# Fitting a nanobody to the acidic loops of an EVE domain

A surface rich in carboxylates is comfortable in water, and a binder that covers it must compensate for the hydration it removes. The site on this bacterial EVE domain-containing protein posed that problem, with loops full of aspartate and glutamate beside a helix bearing a lysine. All structures and binding outcomes described here were computed rather than measured.

Target sequence: MNYWLFKSEPDAWSWDQQKAKGAVGEEWDGIRNYQARNNMRKMQLGDQGFFYHSNKGLEIVGIVEVCALSHPDSTTDDERWDCVDIKAVKDMPIPVTLKQVKNTPELAEMALVKSMRLSVQPVTEKEWKLVCKMGGL

Starting nanobody: EVQLVESGGGLVQAGGSLRLSCAASGFTYRFAHDYWYRQAPGKQRVVVASINHRGRPKYSNSVKGRFTISRDNAKNTVYLQMNSLKPEDTAVYYCARSLRSRRSSNEHWGQGTQVTVSS

The predicted pose of the binder on its target:
């Protein structure tokens, strides 16, 4: 099982909107970065991810699950670009802020800290467990 | 402005079929995703089917194999074919359209159509 982090500006696509799609989930479309696209191509069904509000909030607010493998992006006819589908699994009981992550030495190498421009990122199992504990899981 | 109007609801016996229609009017957008939601009495509104701009459908487990979402782009109309209906399918059904070029904080909703499945 692999772990990921998905960045979304809440004015564009919020955690509440993701939850409203229920178990059907939603396409994580509009990605135009090759590294993020390559990360999505590595995902497997059942992989888990953090839902992170970027720009406003700057916090991890929920847990998602990959429910469809990489496939052509529905917001372009250009076949170079892919999306996956994700579905909401649960709220983070206590949102985990970017500030909290930056102030945690065990998370210093987390992609959320080191690769701030990458909107779809890998998370190690160690990082996953610690962030979940910080969020009250 | 996008307007969505559902039709095709009604009363049907268990095991029967209905076809819902959702006529969209106003601004037509190339990368729209369409949804059917339903809301049973006292329950939260939930997605039962979706179709992306490329025509890829998805279904909730409760309706998979019985319901089919489709879209006629020329008529700007989305359909939900409901077969093998069960009393548990009784709900108000809503269509919704997400305008994906804006990354969809801007969903548009119909007024809903009642579907009642008698045992």
């Amino acid at each position: 099982m692999n772990y990921w982090l998905f960045k979304s500006e809440p004015d564009a696509w919020s955690w509440d909107q993701q939850k409203a799609k229920g178990a059907v989930g939603e396409e994580w479309d509009g990605i135009r970065n090759y590294q993020a696209r390559n990360n999505m191509r590595k995902m497997q069904l059942g992989d888990q991810g953090f839902f992170y509000h970027s720009n406003k909030g700057l916090e991890i607010v929920g847990i998602v699950e990959v429910c469809a493998l990489s496939h052509p992006d529905s917001t372009t006819d250009d076949e170079r670009w892919d999306c996956v589908d994700i579905k909401a699994v649960k709220d983070m009981p206590i949102p985990v802020t970017l500030k909290q992550v930056k102030n945690t030495p065990e998370l210093a190498e987390m992609a959320l800290v080191k690769s701030m421009r990458l909107s779809v990122q890998p998370v190690t199992e160690k990082e996953w467990k610690l962030v979940c504990k910080m969020g009250g899981l | 402005e996008v307007q969505l109007v559902e039709s095709g609801g009604g009363l049907v016996q268990a095991g029967g079929s209905l076809r819902l229609s959702c006529a969209a009017s106003g601004f037509t957008y190339r990368f729209a995703h369409d949804y059917w939601y339903r809301q049973a009495p006292g329950k939260q509104r939930v997605v039962v089917a979706s179709i992306n701009h490329r025509g890829r459908p998805k279904y909730s487990n409760s309706v998979k194999g019985r319901f089919t979402i489709s879209r006629d782009n020329a008529k700007n109309t989305v359909y939900l074919q409901m077969n093998s209906l069960k009393p548990e399918d009784t709900a108000v059904y809503y269509c919704a359209r997400s305008l994906r070029s804006r990354r969809s904080s801007n969903e548009h909703w119909g007024q809903g159509t009642q579907v009642t499945v008698s045992s």

Residues are numbered sequentially along each chain, not by an antibody convention. Each variant was made from the running best, initially the starting nanobody, and compared with it.

## F31Y + R56T

The variant F31Y + R56T ranked lower and was set aside. In CDR1, Tyr31 kept the phenylalanine's contacts with target Thr75 and Thr76 and added Ser74. In CDR2, Arg56 had formed salt bridges with target Glu27 and Asp85 and rested against His71, whereas Thr56 made no lasting contact. Losing those charge pairs was the likely cost, although neither replacement was tested alone.

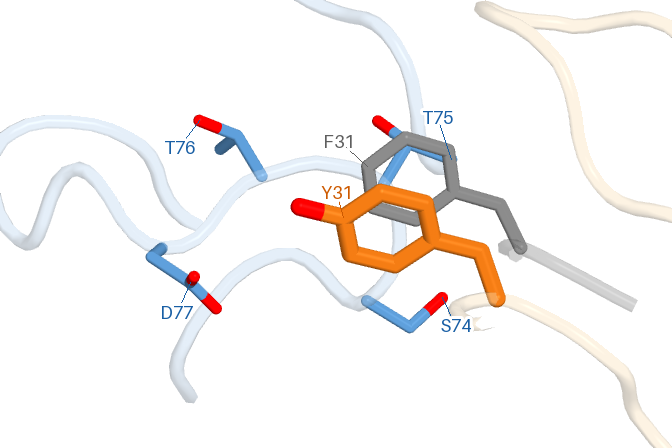
F31Y beside target Ser74, Thr75, Thr76 and Asp77, with the old side chain gray, the new one orange and target residues blue. These views use one predicted model apiece and draw its polar contacts as dashes; the discussion ignores those that don't recur across predictions.

## S101T + R103K

Combining S101T + R103K gave a design that ranked higher and became the running best. Both CDR3 replacements were conservative: position 101 still had no stable partner, and Lys103 only grazed target Ala12, as the arginine had. Binder Arg100 gained contact with target Thr75, but the replaced residues' own contacts did not explain the improvement.

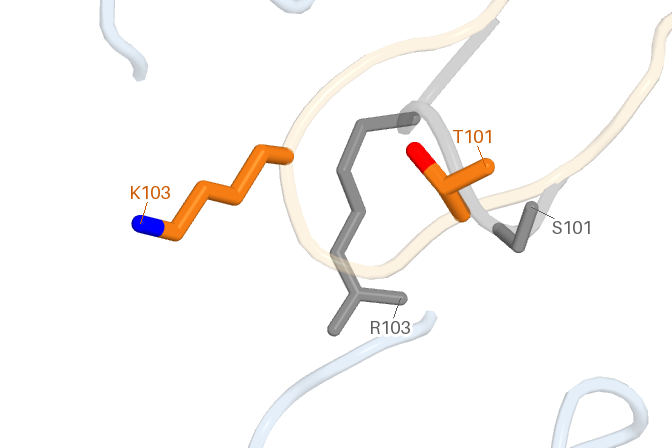
S101T + R103K, with the old binder superimposed on the new pose and no target residue near enough to draw.

## H53S

H53S ranked higher and was carried forward. His53 in CDR2 had leaned against target Ser74, while Ser53 hydrogen-bonded to that residue's backbone. A small hydroxyl probably suited this exposed stretch of main chain better than a bulky ring.

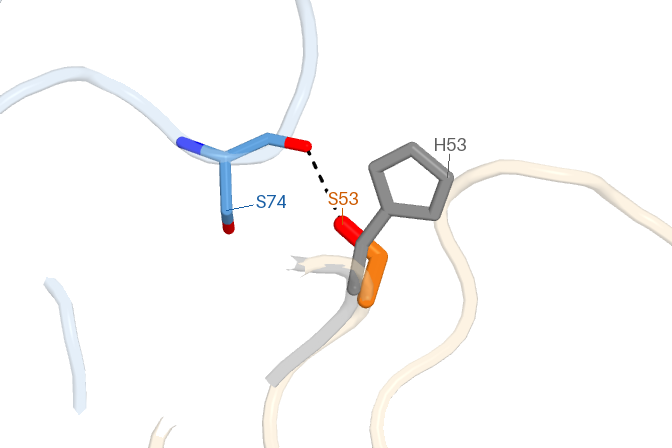
H53S beside target Ser74.

## R54H + R56K

With R54H + R56K, the design ranked lower, and both CDR2 arginines stayed. His54 still touched target Ser74 but lost the arginine's hydrogen bonds to the backbone of Asp73 and Thr76. Lys56, although positive, did not maintain the salt bridges to target Glu27 and Asp85. Arginine's reach and broad hydrogen-bonding group probably mattered at one or both positions.

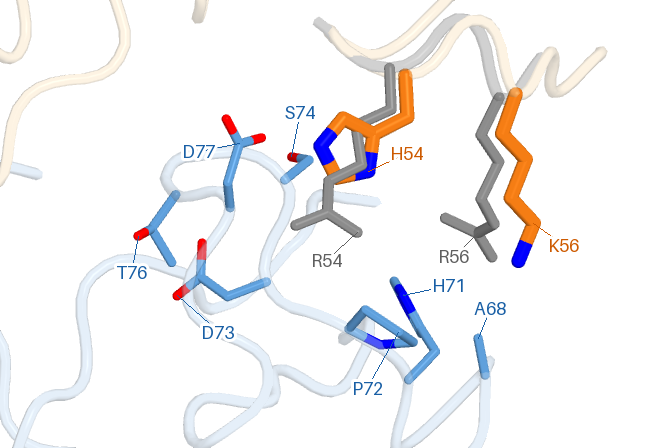
R54H + R56K near target His71, Pro72, Asp73, Ser74 and Thr76.

## Y29E

Y29E left the ranking essentially unchanged and was not kept. Neither side chain at this CDR1 position engaged the target consistently, which may explain the tolerance. Elsewhere, binder Ser53 exchanged its hydrogen bond to target Ser74 for simple contact, without evident penalty.

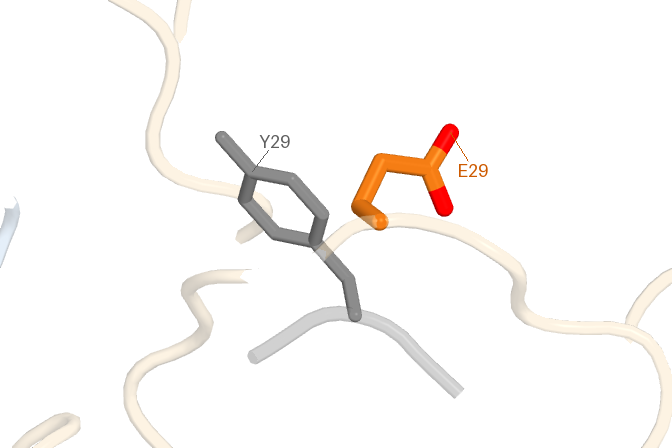
Y29E, with no target residue close enough to draw.

## N52K + K58R

The CDR2 pair N52K + K58R ranked lower and was discarded. Lys52 gained a salt bridge to target Glu26 but gave up the asparagine's hydrogen bond to Glu27. Arg58 kept the bridge to target Asp85 while losing the lysine's packing and backbone hydrogen bond with Val24. Binder Arg56 also lost its bridge to Asp85, suggesting that the larger side chains disturbed an established network.

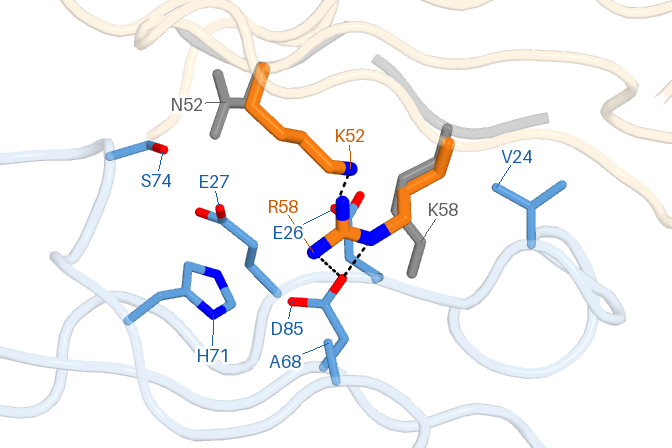
N52K + K58R among target Val24, Glu26, Glu27, Ser74 and Asp85.

## H33Q + K58I

H33Q + K58I ranked lower, leaving the running best in place. His33 in CDR1 had contacted target Glu27 and hydrogen-bonded to Ser74, but Gln33 only brushed Glu26 and Glu27. Ile58 still lay against target Val24, yet a hydrocarbon side chain could neither bond to its backbone nor pair with Asp85. Either loss of polar contact could have been responsible.

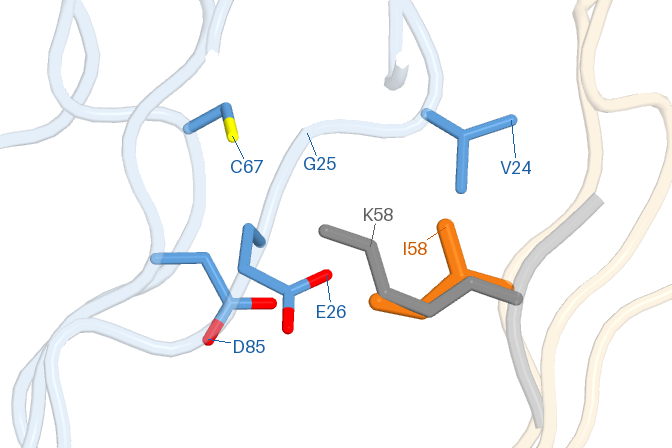
K58I near target Val24, Gly25, Glu26, Cys67 and Asp85.

## H33K + P57T

The variant H33K + P57T ranked higher, and both replacements were retained. In place of the histidine's hydrogen bond to target Ser74, Lys33 formed salt bridges with Glu26, Glu27 and Asp29. Position 57 in CDR2 had no persistent contact before or after. A flexible cation within the acidic cluster was the plausible benefit, though removing proline may also have altered the loop.

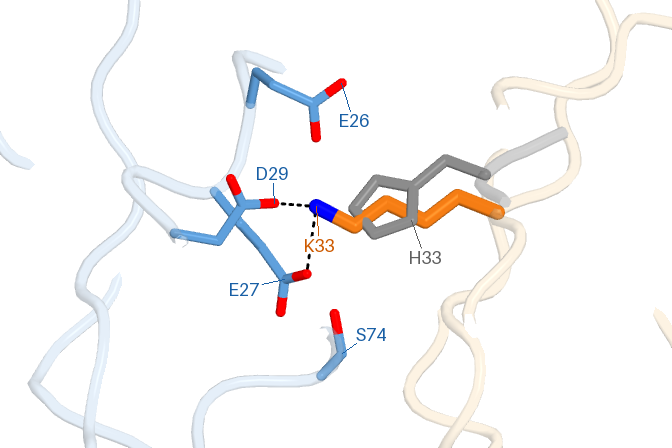
H33K with target Glu26, Glu27, Asp29 and Ser74.

## Y35S

Y35S ranked far lower and was rejected. Tyr35 in CDR1 had lain against target Lys21 and hydrogen-bonded to Glu26, while serine scarcely reached Lys21. The ring apparently provided both a packing surface and the length to deliver a hydroxyl to the carboxylate.

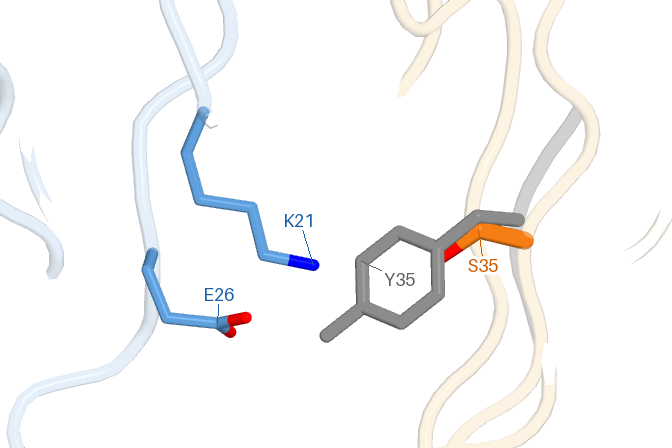
Y35S beside target Lys21 and Glu26.

## T101N + S105G

Together, T101N + S105G ranked lower, so the running best stood. In CDR3, Asn101 made new contacts with target Asp29, Gly30 and Thr75, while Gly105 lost the serine's packing against Trp13. Binder Lys33 also lost its bridge to target Glu26, and binder Arg54 its bond to the Asp73 backbone. The added contacts may have come at the expense of better ones.

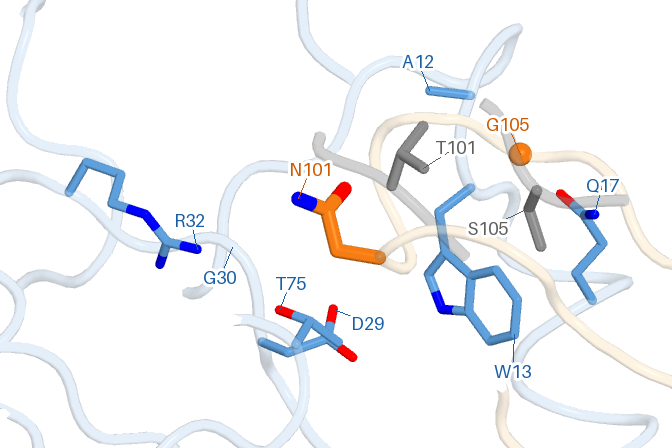
T101N + S105G near target Ala12, Trp13, Gln17, Asp29, Gly30 and Thr75.

## N52R

On its own, N52R ranked far lower and was dropped. Arg52 formed salt bridges with target Glu26 and Glu27, replacing the asparagine's hydrogen bond to Glu27 and contact with Ser74. As with the earlier lysine, a long cation seemed a poor substitute for the compact amide. Here it may also have competed with binder Lys33 for the same carboxylates.

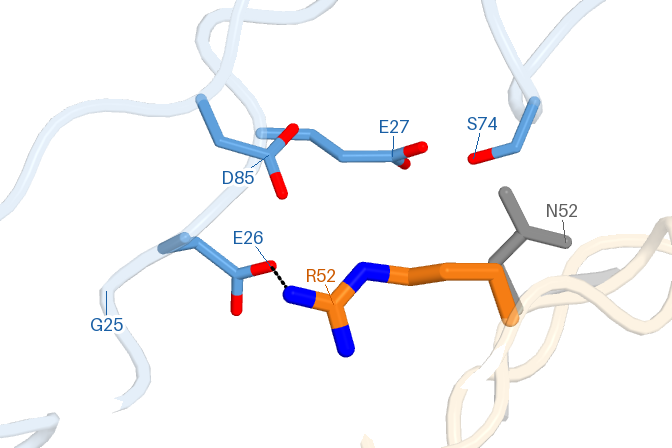
N52R among target Gly25, Glu26, Glu27, Ser74 and Asp85.

## L99P + S105G

L99P + S105G ranked higher and became the running best. Neither leucine nor proline at CDR3 position 99 held a target contact, and Gly105 only skimmed target Ala12, Trp13 and Gln17. Binder Arg100 shifted its packing from target Trp13 to Thr75, while binder Lys33 lost its bridge to Asp29. These contacts did not explain the gain. Proline may have favored a useful loop shape, but glycine had now appeared in both a lower- and a higher-ranked pair, leaving its contribution unresolved.

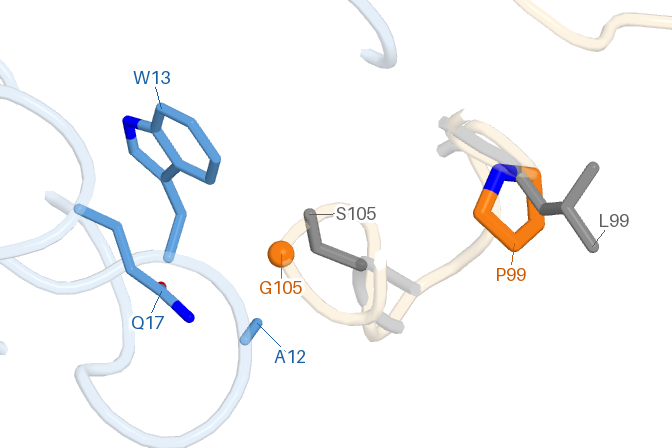
L99P + S105G with target Ala12, Trp13 and Gln17.

## S98F + R100G

The design carrying S98F + R100G ranked lower and was not adopted. In CDR3, Phe98 reached target Trp13, where serine had lacked a partner. Gly100, however, gave up the arginine's salt bridges to target Glu26 and Asp29 and its hydrogen bond to the Glu27 backbone. The new aromatic contact apparently could not compensate.

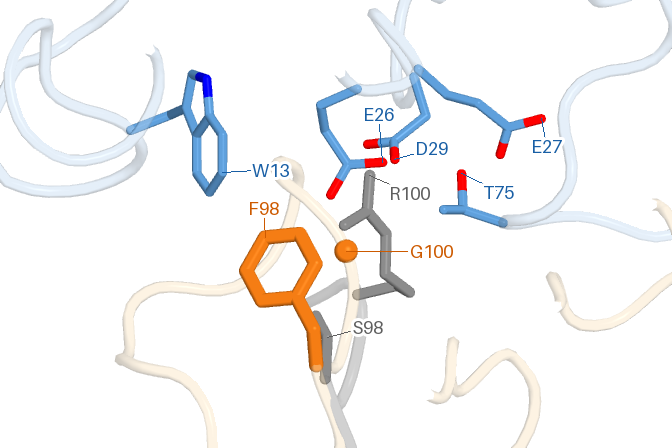
S98F + R100G near target Trp13, Glu26, Glu27, Asp29 and Thr75.

## R100G + K103I

R100G + K103I ranked far lower, and neither replacement was kept. The Arg100 network disappeared again, although Ile103 settled against target Ala12 and binder Lys33 and Thr101 picked up target Asp29. The shared replacement pointed to Arg100 as important. Removing another positive charge near an acidic surface may have deepened the loss.

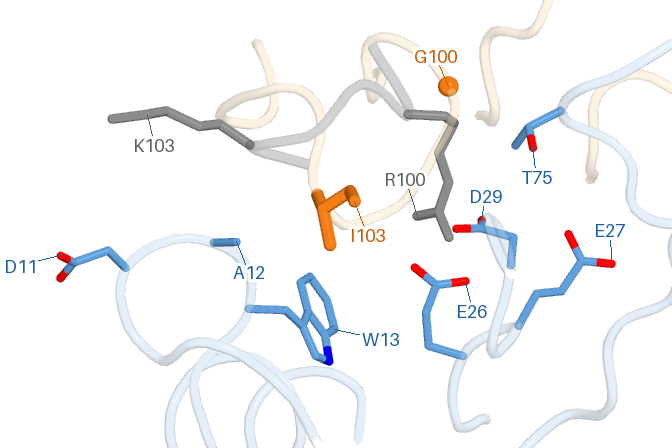
R100G + K103I near target Asp11, Ala12, Glu26, Glu27, Asp29 and Thr75.

## R54H

R54H alone ranked lower, so arginine remained. His54 preserved contact with target Ser74 and the hydrogen bond to the Thr76 backbone, but lost the Asp73 backbone bond, the Pro72 contact and a salt bridge to Glu79. The shorter, mostly neutral histidine probably could not span this loop, consistent with the earlier paired replacement.

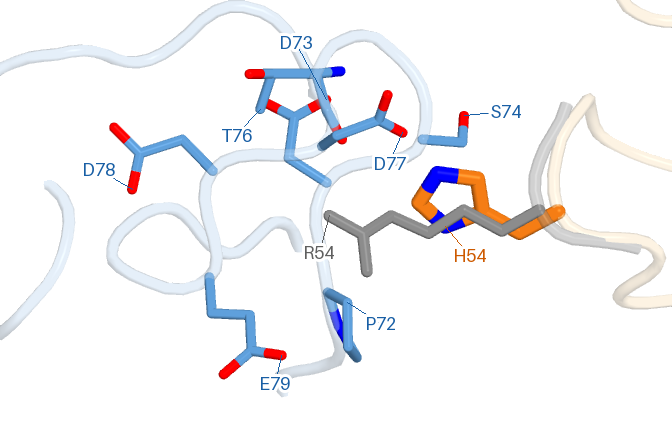
R54H beside target Pro72, Asp73, Ser74, Thr76 and Glu79.

## The resulting design

The overall best carried H33K + H53S + P57T + L99P + S101T + R103K + S105G. It ranked far higher than the starting nanobody, and its interface was predicted with confidence.

Final sequence: EVQLVESGGGLVQAGGSLRLSCAASGFTYRFAKDYWYRQAPGKQRVVVASINSRGRTKYSNSVKGRFTISRDNAKNTVYLQMNSLKPEDTAVYYCARSPRTRKSGNEHWGQGTQVTVSS

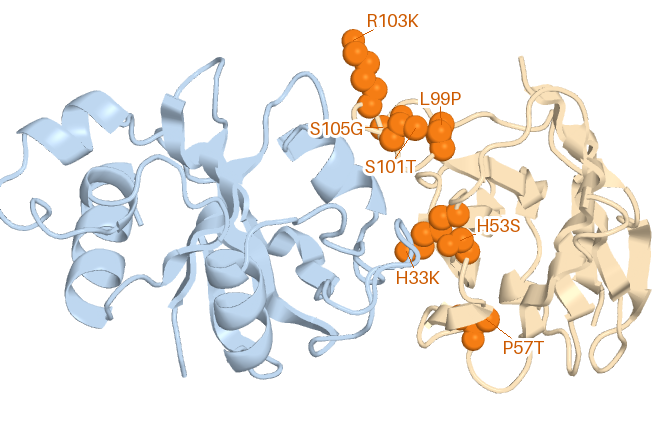
The whole final complex, with the target pale blue, the binder pale orange and side chains that differ from the start as orange spheres.

## What this target wants from a binder

The predictions favored positive charge in particular places. Binder Lys33 and Arg100 served the target cluster of Glu26, Glu27 and Asp29, binder Arg56 and Lys58 converged on target Asp85, and binder Arg54 spanned the target loop from Pro72 to Glu79. Among these, the preferred residues were a tyrosine at binder position 35 and compact polar side chains at 52 and 53. Single replacements supported the choices at 35, 52, 53 and 54, while the rest were inferred from pairs.

Around this core, binder Arg30 paired with target Asp77, binder Phe31 covered target Thr75 and Thr76, and binder Tyr37, Val47 and Glu107 met target Lys21, although none was tested alone.

The predictions disfavored shortening the engaged arginines, removing the ring at binder position 35 and placing a long cation at 52. A new salt bridge or packing contact did not guarantee better predicted binding, especially when it displaced an existing polar network.